The target was a putative endonuclease from Bacillota.

Target sequence: MKTKHYIYILECSDKTLYTGYTNDLENRLKAHNEGKGAKYTKSRLPVKMVYSETFDDKKEAMSREWFIKHRLTREEKLELIKKGKPL

Starting nanobody (VHH), numbered sequentially rather than by an antibody scheme: EVQLLESGGGEVQPGGSLRLSCAASGFSFSISRMSWYRQAPGKQREWVSHITLGGYTDYAESVKGRFTISRDNAKNTLYLQMSSLRAEDTAVYYCARSLGYGYSSIDVWGQGTLVTVKP

Backbone model:
């Protein structure tokens, strides 16, 4: 079976953005909204998935997650969300 | 089971309008990137438009200004409003789903709905 890997951005209830990795977008969003996702999002529910990218390689997905999390400004993340594709 | 069901195709005169619908079931529509593709007889399937999770839209140059993609997450439905139709728009139109960016991530296709623009 081919496993797909995803990075995603959530918009939290306070309008802040959360970046994450998963191999199952549906279950991960459900886990976040059930308060079982991450400490950051648990205090900012509900969350809405607003962006994602698909990868065949887990290491590429995790590298991309790190880059979005640490190297992009809020404005750049909003541009990703608006365009729906990498800048 | 994951399904996409297109409707709204038919015959129309040049310059006319049609609205296509795609009813989705069996998956979380709101987290899906949705697209329309089309295939004219004897030609390769080509991308027409997509709409992202956040509502950002993009269009093939050949339909820009004439077609409008939209989604209604409450109804799990994707739409394509087609106007100023031309003979070259004659094709079977397909709804497609992907999770995330990239055409290689399309994992569900609809059966298609035929649009015929009479000469």
């Amino acid at each position: 079976m081919k496993t797909k890997h995803y990075i995603y951005i959530l918009e939290c209830s306070d309008k802040t953005l959360y970046t994450g990795y998963t191999n199952d977008l549906e279950n991960r969003l459900k886990a976040h909204n059930e308060g079982k996702g991450a400490k950051y999002t648990k205090s900012r529910l509900p969350v809405k998935m607003v962006y994602s990218e698909t990868f065949d390689d887990k290491k590429e997905a995790m590298s991309r997650e790190w880059f979005i999390k640490h190297r992009l400004t809020r404005e750049e993340k909003l541009e990703l969300i608006k365009k729906g594709k990498p800048l | 089971e994951v399904q996409l069901l297109e409707s709204g195709g038919g015959e129309v005169q040049p310059g006319g309008s049609l609205r296509l619908s795609c009813a989705a079931s069996g998956f979380s529509f709101s987290i899906s990137r949705m697209s329309w593709y089309r295939q004219a007889p004897g030609k390769q399937r080509e991308w027409v438009s997509h709409i992202t999770l956040g509502g950002y839209t993009d269009y093939a140059e050949s339909v820009k200004g004439r077609f409008t993609i939209s989604r209604d997450n409450a109804k799990n439905t994707l739409y394509l409003q087609m106007s100023s139709l031309r003979a070259e728009d004659t094709a079977v139109y397909y709804c497609a789903r992907s999770l995330g960016y990239g055409y290689s991530s399309i994992d569900v296709w609809g059966q298609g709905t035929l649009v015929t623009v009479k000469p």

Every structure and outcome below reflects a computed view of the interface, not a laboratory measurement.

## Variant 1: G54K and D58Y

The G54K/D58Y variant showed poorer predicted binding than the starting nanobody, which served as the first template. The mutations gave CDR2 a lysine in place of a flexible glycine and an aromatic ring in place of an acid. Neither design could be placed reliably on the target, so no contact explained the decline.

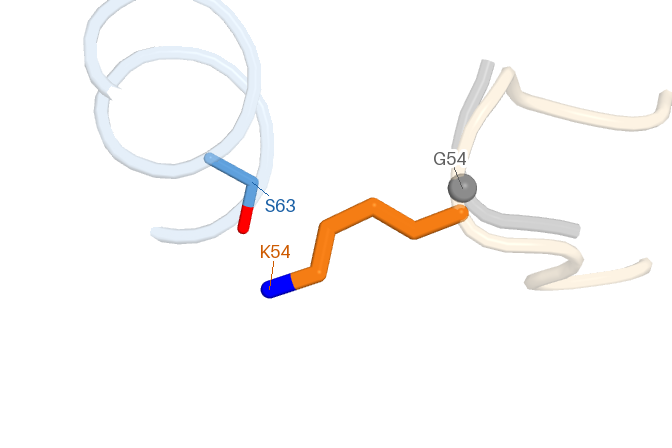
G54K near target S63, with the old binder laid onto the new pose, the old side chain in gray, the new in orange and target residues in blue. Throughout, dashed lines are the polar contacts of just the one model drawn; the description keeps to bonds found in a majority of the models.

## Variant 2: L53F

The complex bearing L53F was predicted to be looser than that of the template. This CDR2 mutation exchanged a branched hydrophobic side chain for a larger ring, but the binding mode remained unresolved, as did the cause of the loss.

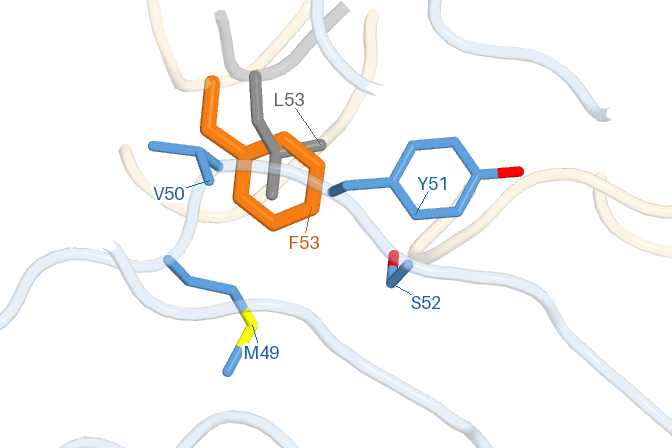
L53F beside target M49, V50, Y51 and S52.

## Variant 3: L99W and S105G

Within CDR3, L99W and S105G together decreased the predicted affinity. One added aromatic bulk and the other backbone freedom. With no dependable pose before or after, the result had no structural explanation, and the starting nanobody remained the template.

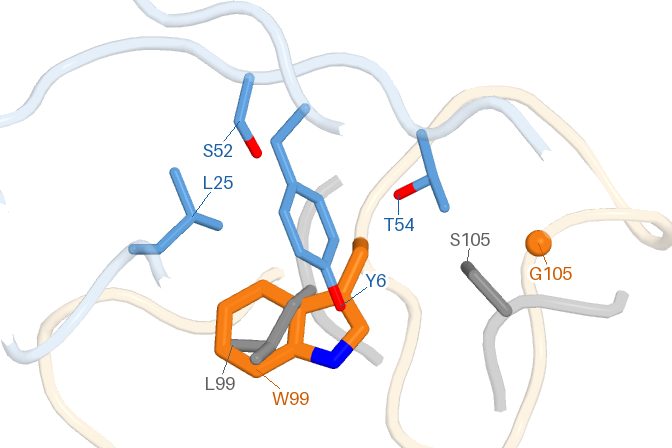
L99W and S105G with target Y6, L25, S52 and T54.

## Variant 4: Y103P

Y103P, applied to CDR3, yielded a binder predicted to be tighter, and this became the template. The nanobody now adopted a defined pose, although P103 itself made no consistent contact with the target. Because proline restricts the backbone, the mutation may have acted indirectly, by favoring a loop shape suited to binding.

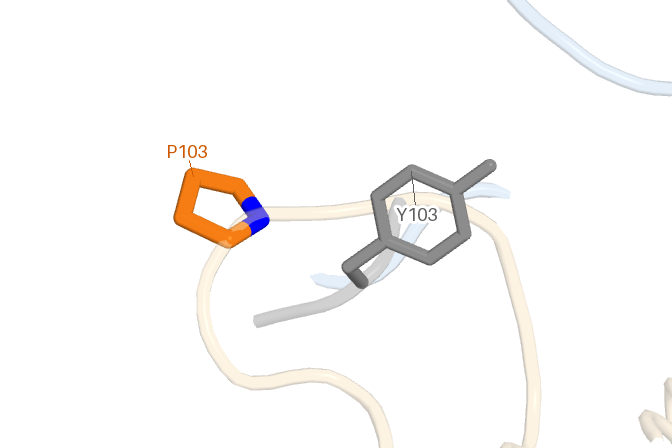
Y103P, with the old binder laid onto the new pose and no target residue near enough to draw.

## Variant 5: Y56R

The Y56R variant showed much poorer predicted binding. In the template, Y56 of CDR2 lay against target K82, whereas the variant had no reliable pose. An aromatic ring suits the hydrocarbon stem of a lysine, and arginine probably gave up that fit while bringing two positive charges together.

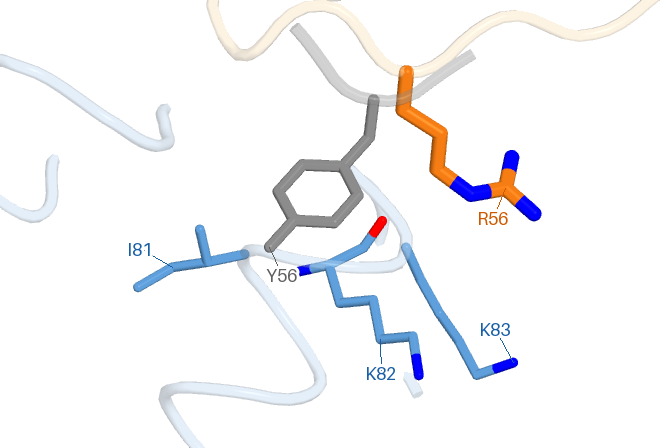
Y56R beside target I81, K82 and K83.

## Variant 6: R33H and L53W

With R33H and L53W, the modelled complex was far looser than with the template. R33 of CDR1 had formed a hydrogen bond to the backbone of target G84, and binder L53 had rested on the target strand residues M49 and V50. The variant could not be positioned with confidence. Histidine may have been too short or tryptophan too bulky, but their effects could not be separated.

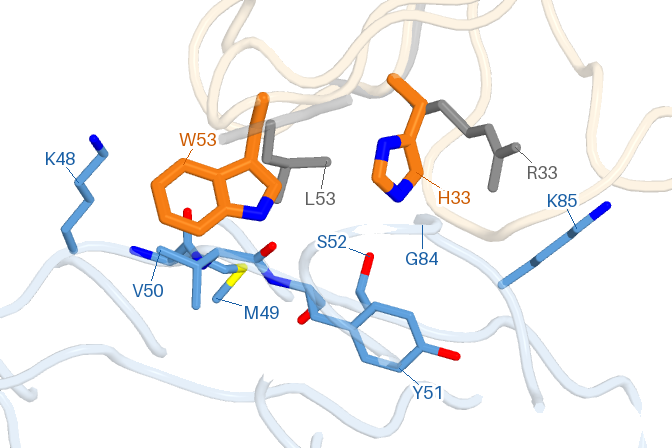
R33H and L53W laid onto the earlier design's pose, near target K48 to S52, G84 and K85.

## Variant 7: L99P

The L99P change sharply decreased the predicted affinity and left the pose uncertain. L99 of CDR3 had contacted target Y6 and formed a hydrogen bond through its backbone to target T54. Proline has less reach, a constrained backbone and no amide hydrogen, any of which could have disrupted this arrangement.

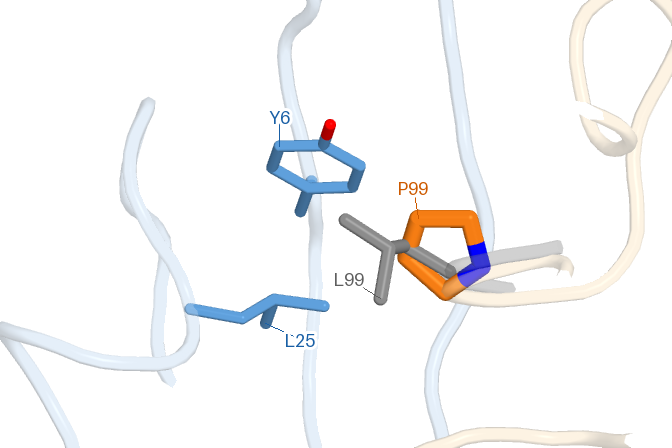
L99P with target Y6 and L25.

## Variant 8: T52N

T52N, applied to CDR2, yielded a binder predicted to be about equivalent to the template, and it was not retained. The threonine had only grazed target I81, K83 and G84. Asparagine formed hydrogen bonds to the backbone of target I81 and K82 and lay against G84. These bonds may merely have repaid the cost of removing the amide from water.

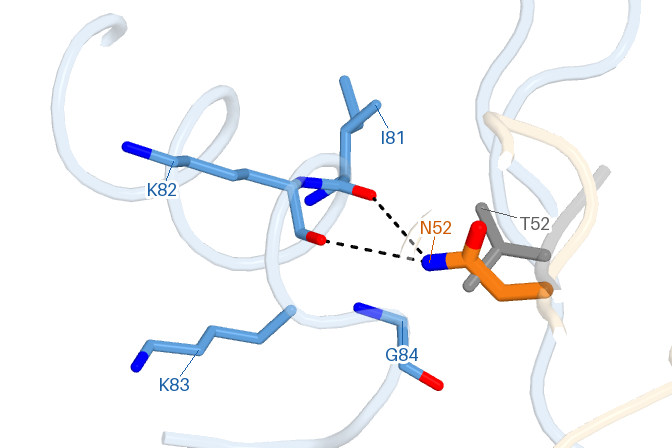
T52N beside target I81, K82, K83 and G84.

## Variant 9: I31L

The I31L variant showed much poorer predicted binding and no settled pose. I31 of CDR1 had nestled against target L25 and E26, in a helix, and M49, in a strand. Since leucine matches isoleucine in size and is similarly hydrophobic, the position appeared sensitive to where the side chain branches.

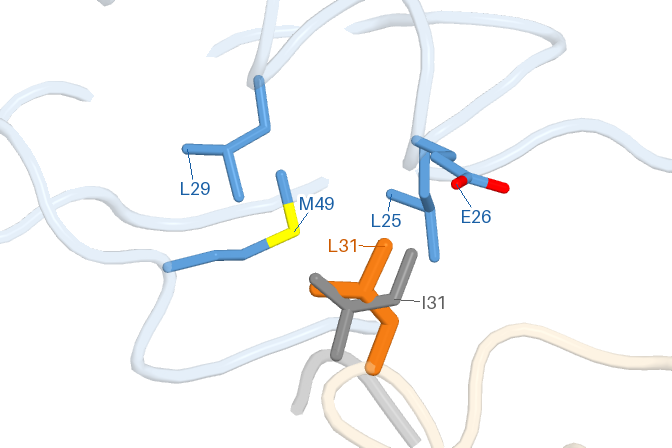
I31L among target L25, E26, L29 and M49.

## Variant 10: S28R and S105G

The complex bearing S28R and S105G was predicted to be far looser, and its geometry became uncertain. S28 of CDR1 had sat against target E26, while S105 of CDR3 had just brushed target T54. An arginine near a glutamate might have offered a salt bridge, but its bulk, or the flexibility added by glycine, could have outweighed any attraction.

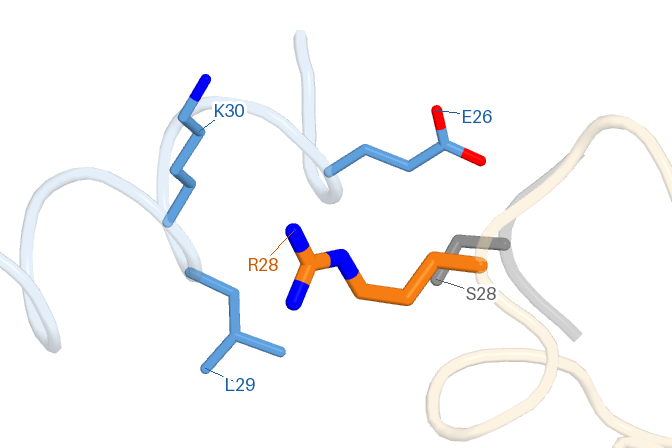
S28R near target E26, L29 and K30.

## Variant 11: S28T and L99W

Together, S28T and L99W increased the predicted affinity, and both entered the template. Binder T28 kept the contact that serine had made with target E26 and added hydrogen bonds to it through both side chain and backbone. Binder W99 still met target Y6 but also reached L25 and E26, and its backbone hydrogen bond moved from target T54 to S52. Elsewhere, binder I31 gained contact with target L29, and binder S105 settled against target T54.

A small hydroxyl group and a broad ring plausibly suited the polar and nonpolar parts of this patch, although neither was tested alone. L99W had fared worse alongside S105G in the starting nanobody, so its value may depend on context.

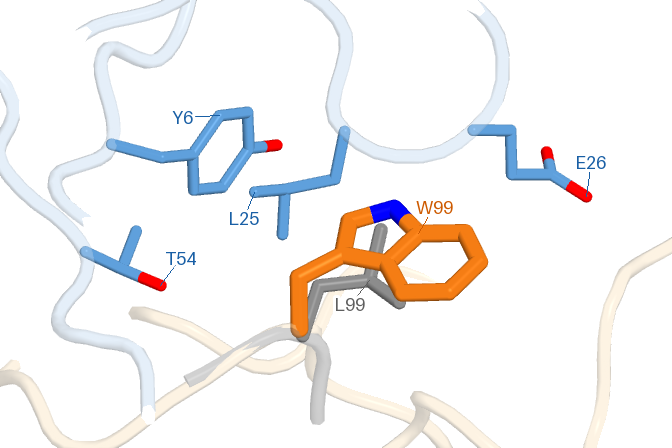
L99W with target Y6, L25, E26 and T54.

## Variant 12: T52H and G100Q

T52H and G100Q yielded a much looser binder in the prediction, with no well-defined pose. Binder T52 had lightly touched target G84, and the backbone of G100 in CDR3 had formed a hydrogen bond to target T54. Glutamine may have disturbed a close approach that glycine allowed, or histidine may have crowded the target loop.

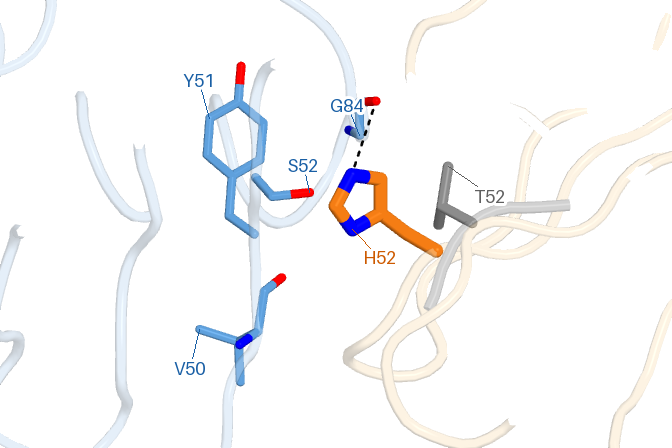
T52H near target V50, Y51, S52 and G84.

## Variant 13: R33Y and I106P

The R33Y/I106P variant showed much better predicted binding and became the template. Whereas binder R33 had bonded to the backbone of target G84, Y33 rested on that glycine and formed a hydrogen bond to the backbone of target S52. Tyrosine seemed well matched here, since its ring can lie on exposed backbone while its hydroxyl engages a strand. Binder position 106 made no lasting contact as either residue.

CDR3 also rearranged. Y101 lost a backbone pairing with target S52 and gained a bond from its backbone to target T54, while P103 came to lie on target F55 and D56. Binder S104 lost its backbone bond to target K4, and S105 its packing against target T54.

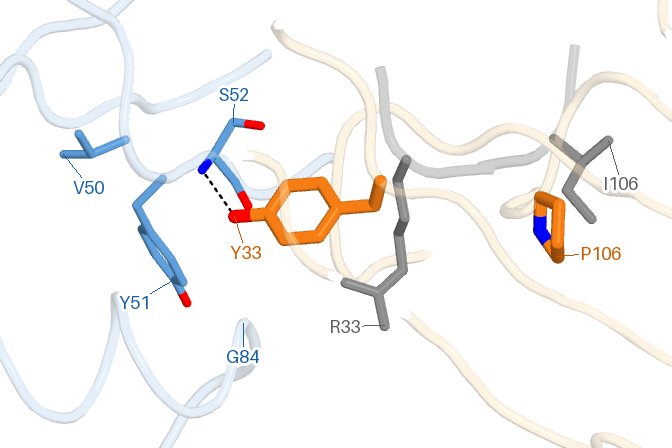
R33Y and I106P, with target V50, Y51, S52 and G84.

## Variant 14: G100F and S104N

With G100F and S104N, the complex was expected to be far looser than with the template. In CDR3, G100 had skimmed target S52, E53 and T54, and S104 had formed a hydrogen bond to target K4. No trustworthy pose remained. There may have been no room for a ring beside the strand, although disruption of the serine's bond could also have contributed.

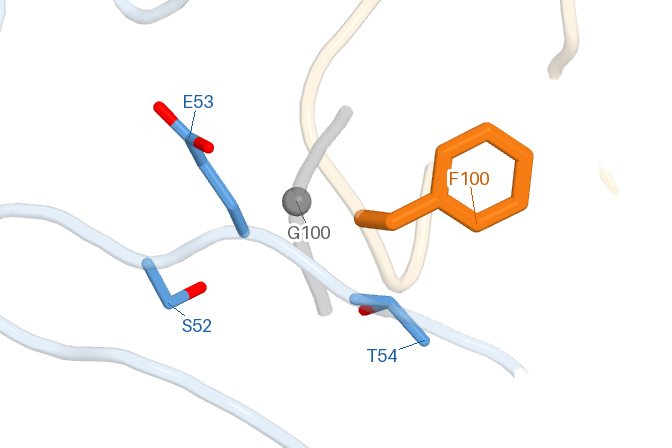
G100F beside target S52, E53 and T54.

## Variant 15: Y33R

The Y33R reversion greatly decreased the predicted affinity. Arginine held no stable contact, forfeiting the tyrosine's interactions with target S52 and G84. Binder Y101 lost a hydrogen bond to target T54, and P103 left target F55 and D56. New contacts from binder L53, Y56 and G100 to target Y51, K83 and T54, respectively, did not compensate. Because P106 was still present, this variant isolated the importance of Y33 and suggested that it also helped to seat CDR3.

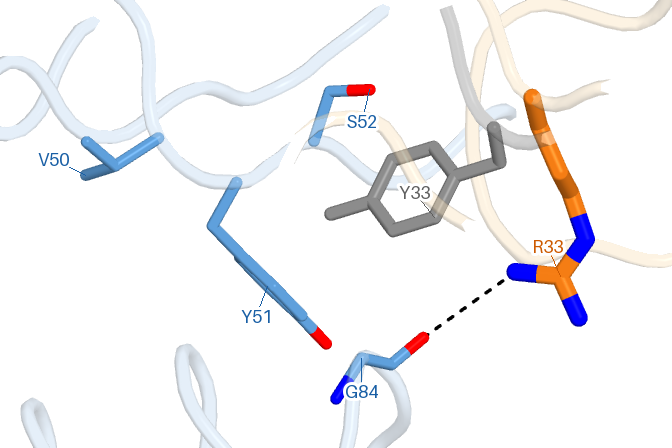
Y33R near target V50, Y51, S52 and G84.

## Variant 16: T52S and L53T

T52S and L53T, applied to CDR2, yielded a binder predicted to be far looser. At binder position 52, glancing contacts with target I81 to G84 shrank to G84 alone. Binder L53 had covered target M49 and V50, whereas threonine scarcely reached V50. A backbone hydrogen bond to target T54 also shifted from binder Y101 to G100. Lost hydrophobic packing was a plausible cause, but neither mutation was tested alone.

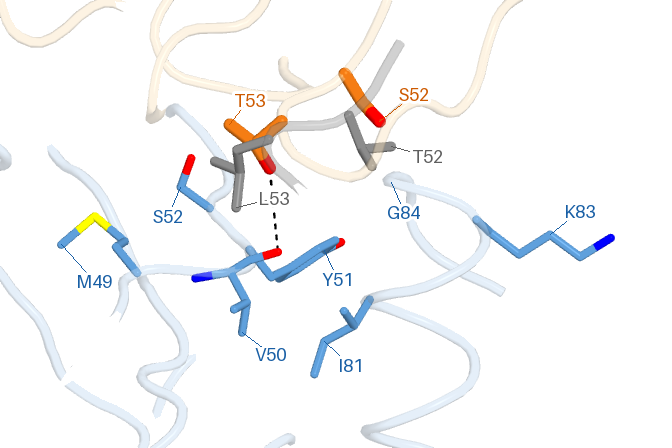
T52S and L53T with target M49 to S52, I81, K83 and G84.

## The final design

The best design was variant 13, which carried S28T, R33Y, L99W, Y103P and I106P. It was predicted to bind far better than the starting nanobody, through a confidently modelled interface.

Final sequence: EVQLLESGGGEVQPGGSLRLSCAASGFTFSISYMSWYRQAPGKQREWVSHITLGGYTDYAESVKGRFTISRDNAKNTLYLQMSSLRAEDTAVYYCARSWGYGPSSPDVWGQGTLVTVKP

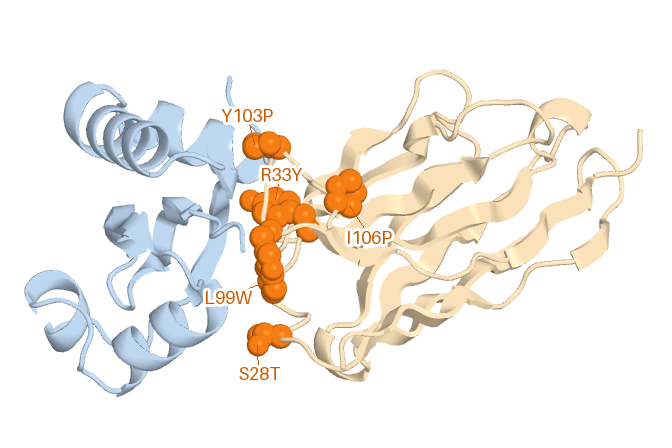
The whole final complex, with the target in pale blue, the binder in pale orange and side chains that differ from the start as orange spheres.

Around the target helix bearing L25 and E26, the predictions favored a small hydrogen-bonding residue at binder position 28, isoleucine at 31, and a broad aromatic at 99 that also reached target Y6. The best-supported preference was for tyrosine at binder position 33, bridging target S52 and G84. In CDR2, they favored leucine at 53 against target M49 and V50, and tyrosine at 56 against target K82. In CDR3, the preferred design kept glycine at 100, while Y101 paired its backbone with target T54 and lay on K85 and P86. Binder P103 covered target F55 and D56, and the small polar S104 bonded to target K4.

The predictions argued against arginine at binder positions 33 and 56, leucine at 31 and proline at 99. Larger residues at 100 and aromatic or small polar residues at 53 were also disfavored, though less certainly, since that evidence came from paired mutations or unresolved poses. Extra hydrogen bonds from binder position 52 brought no predicted gain, suggesting that fit to this surface mattered more than simply adding polar contacts.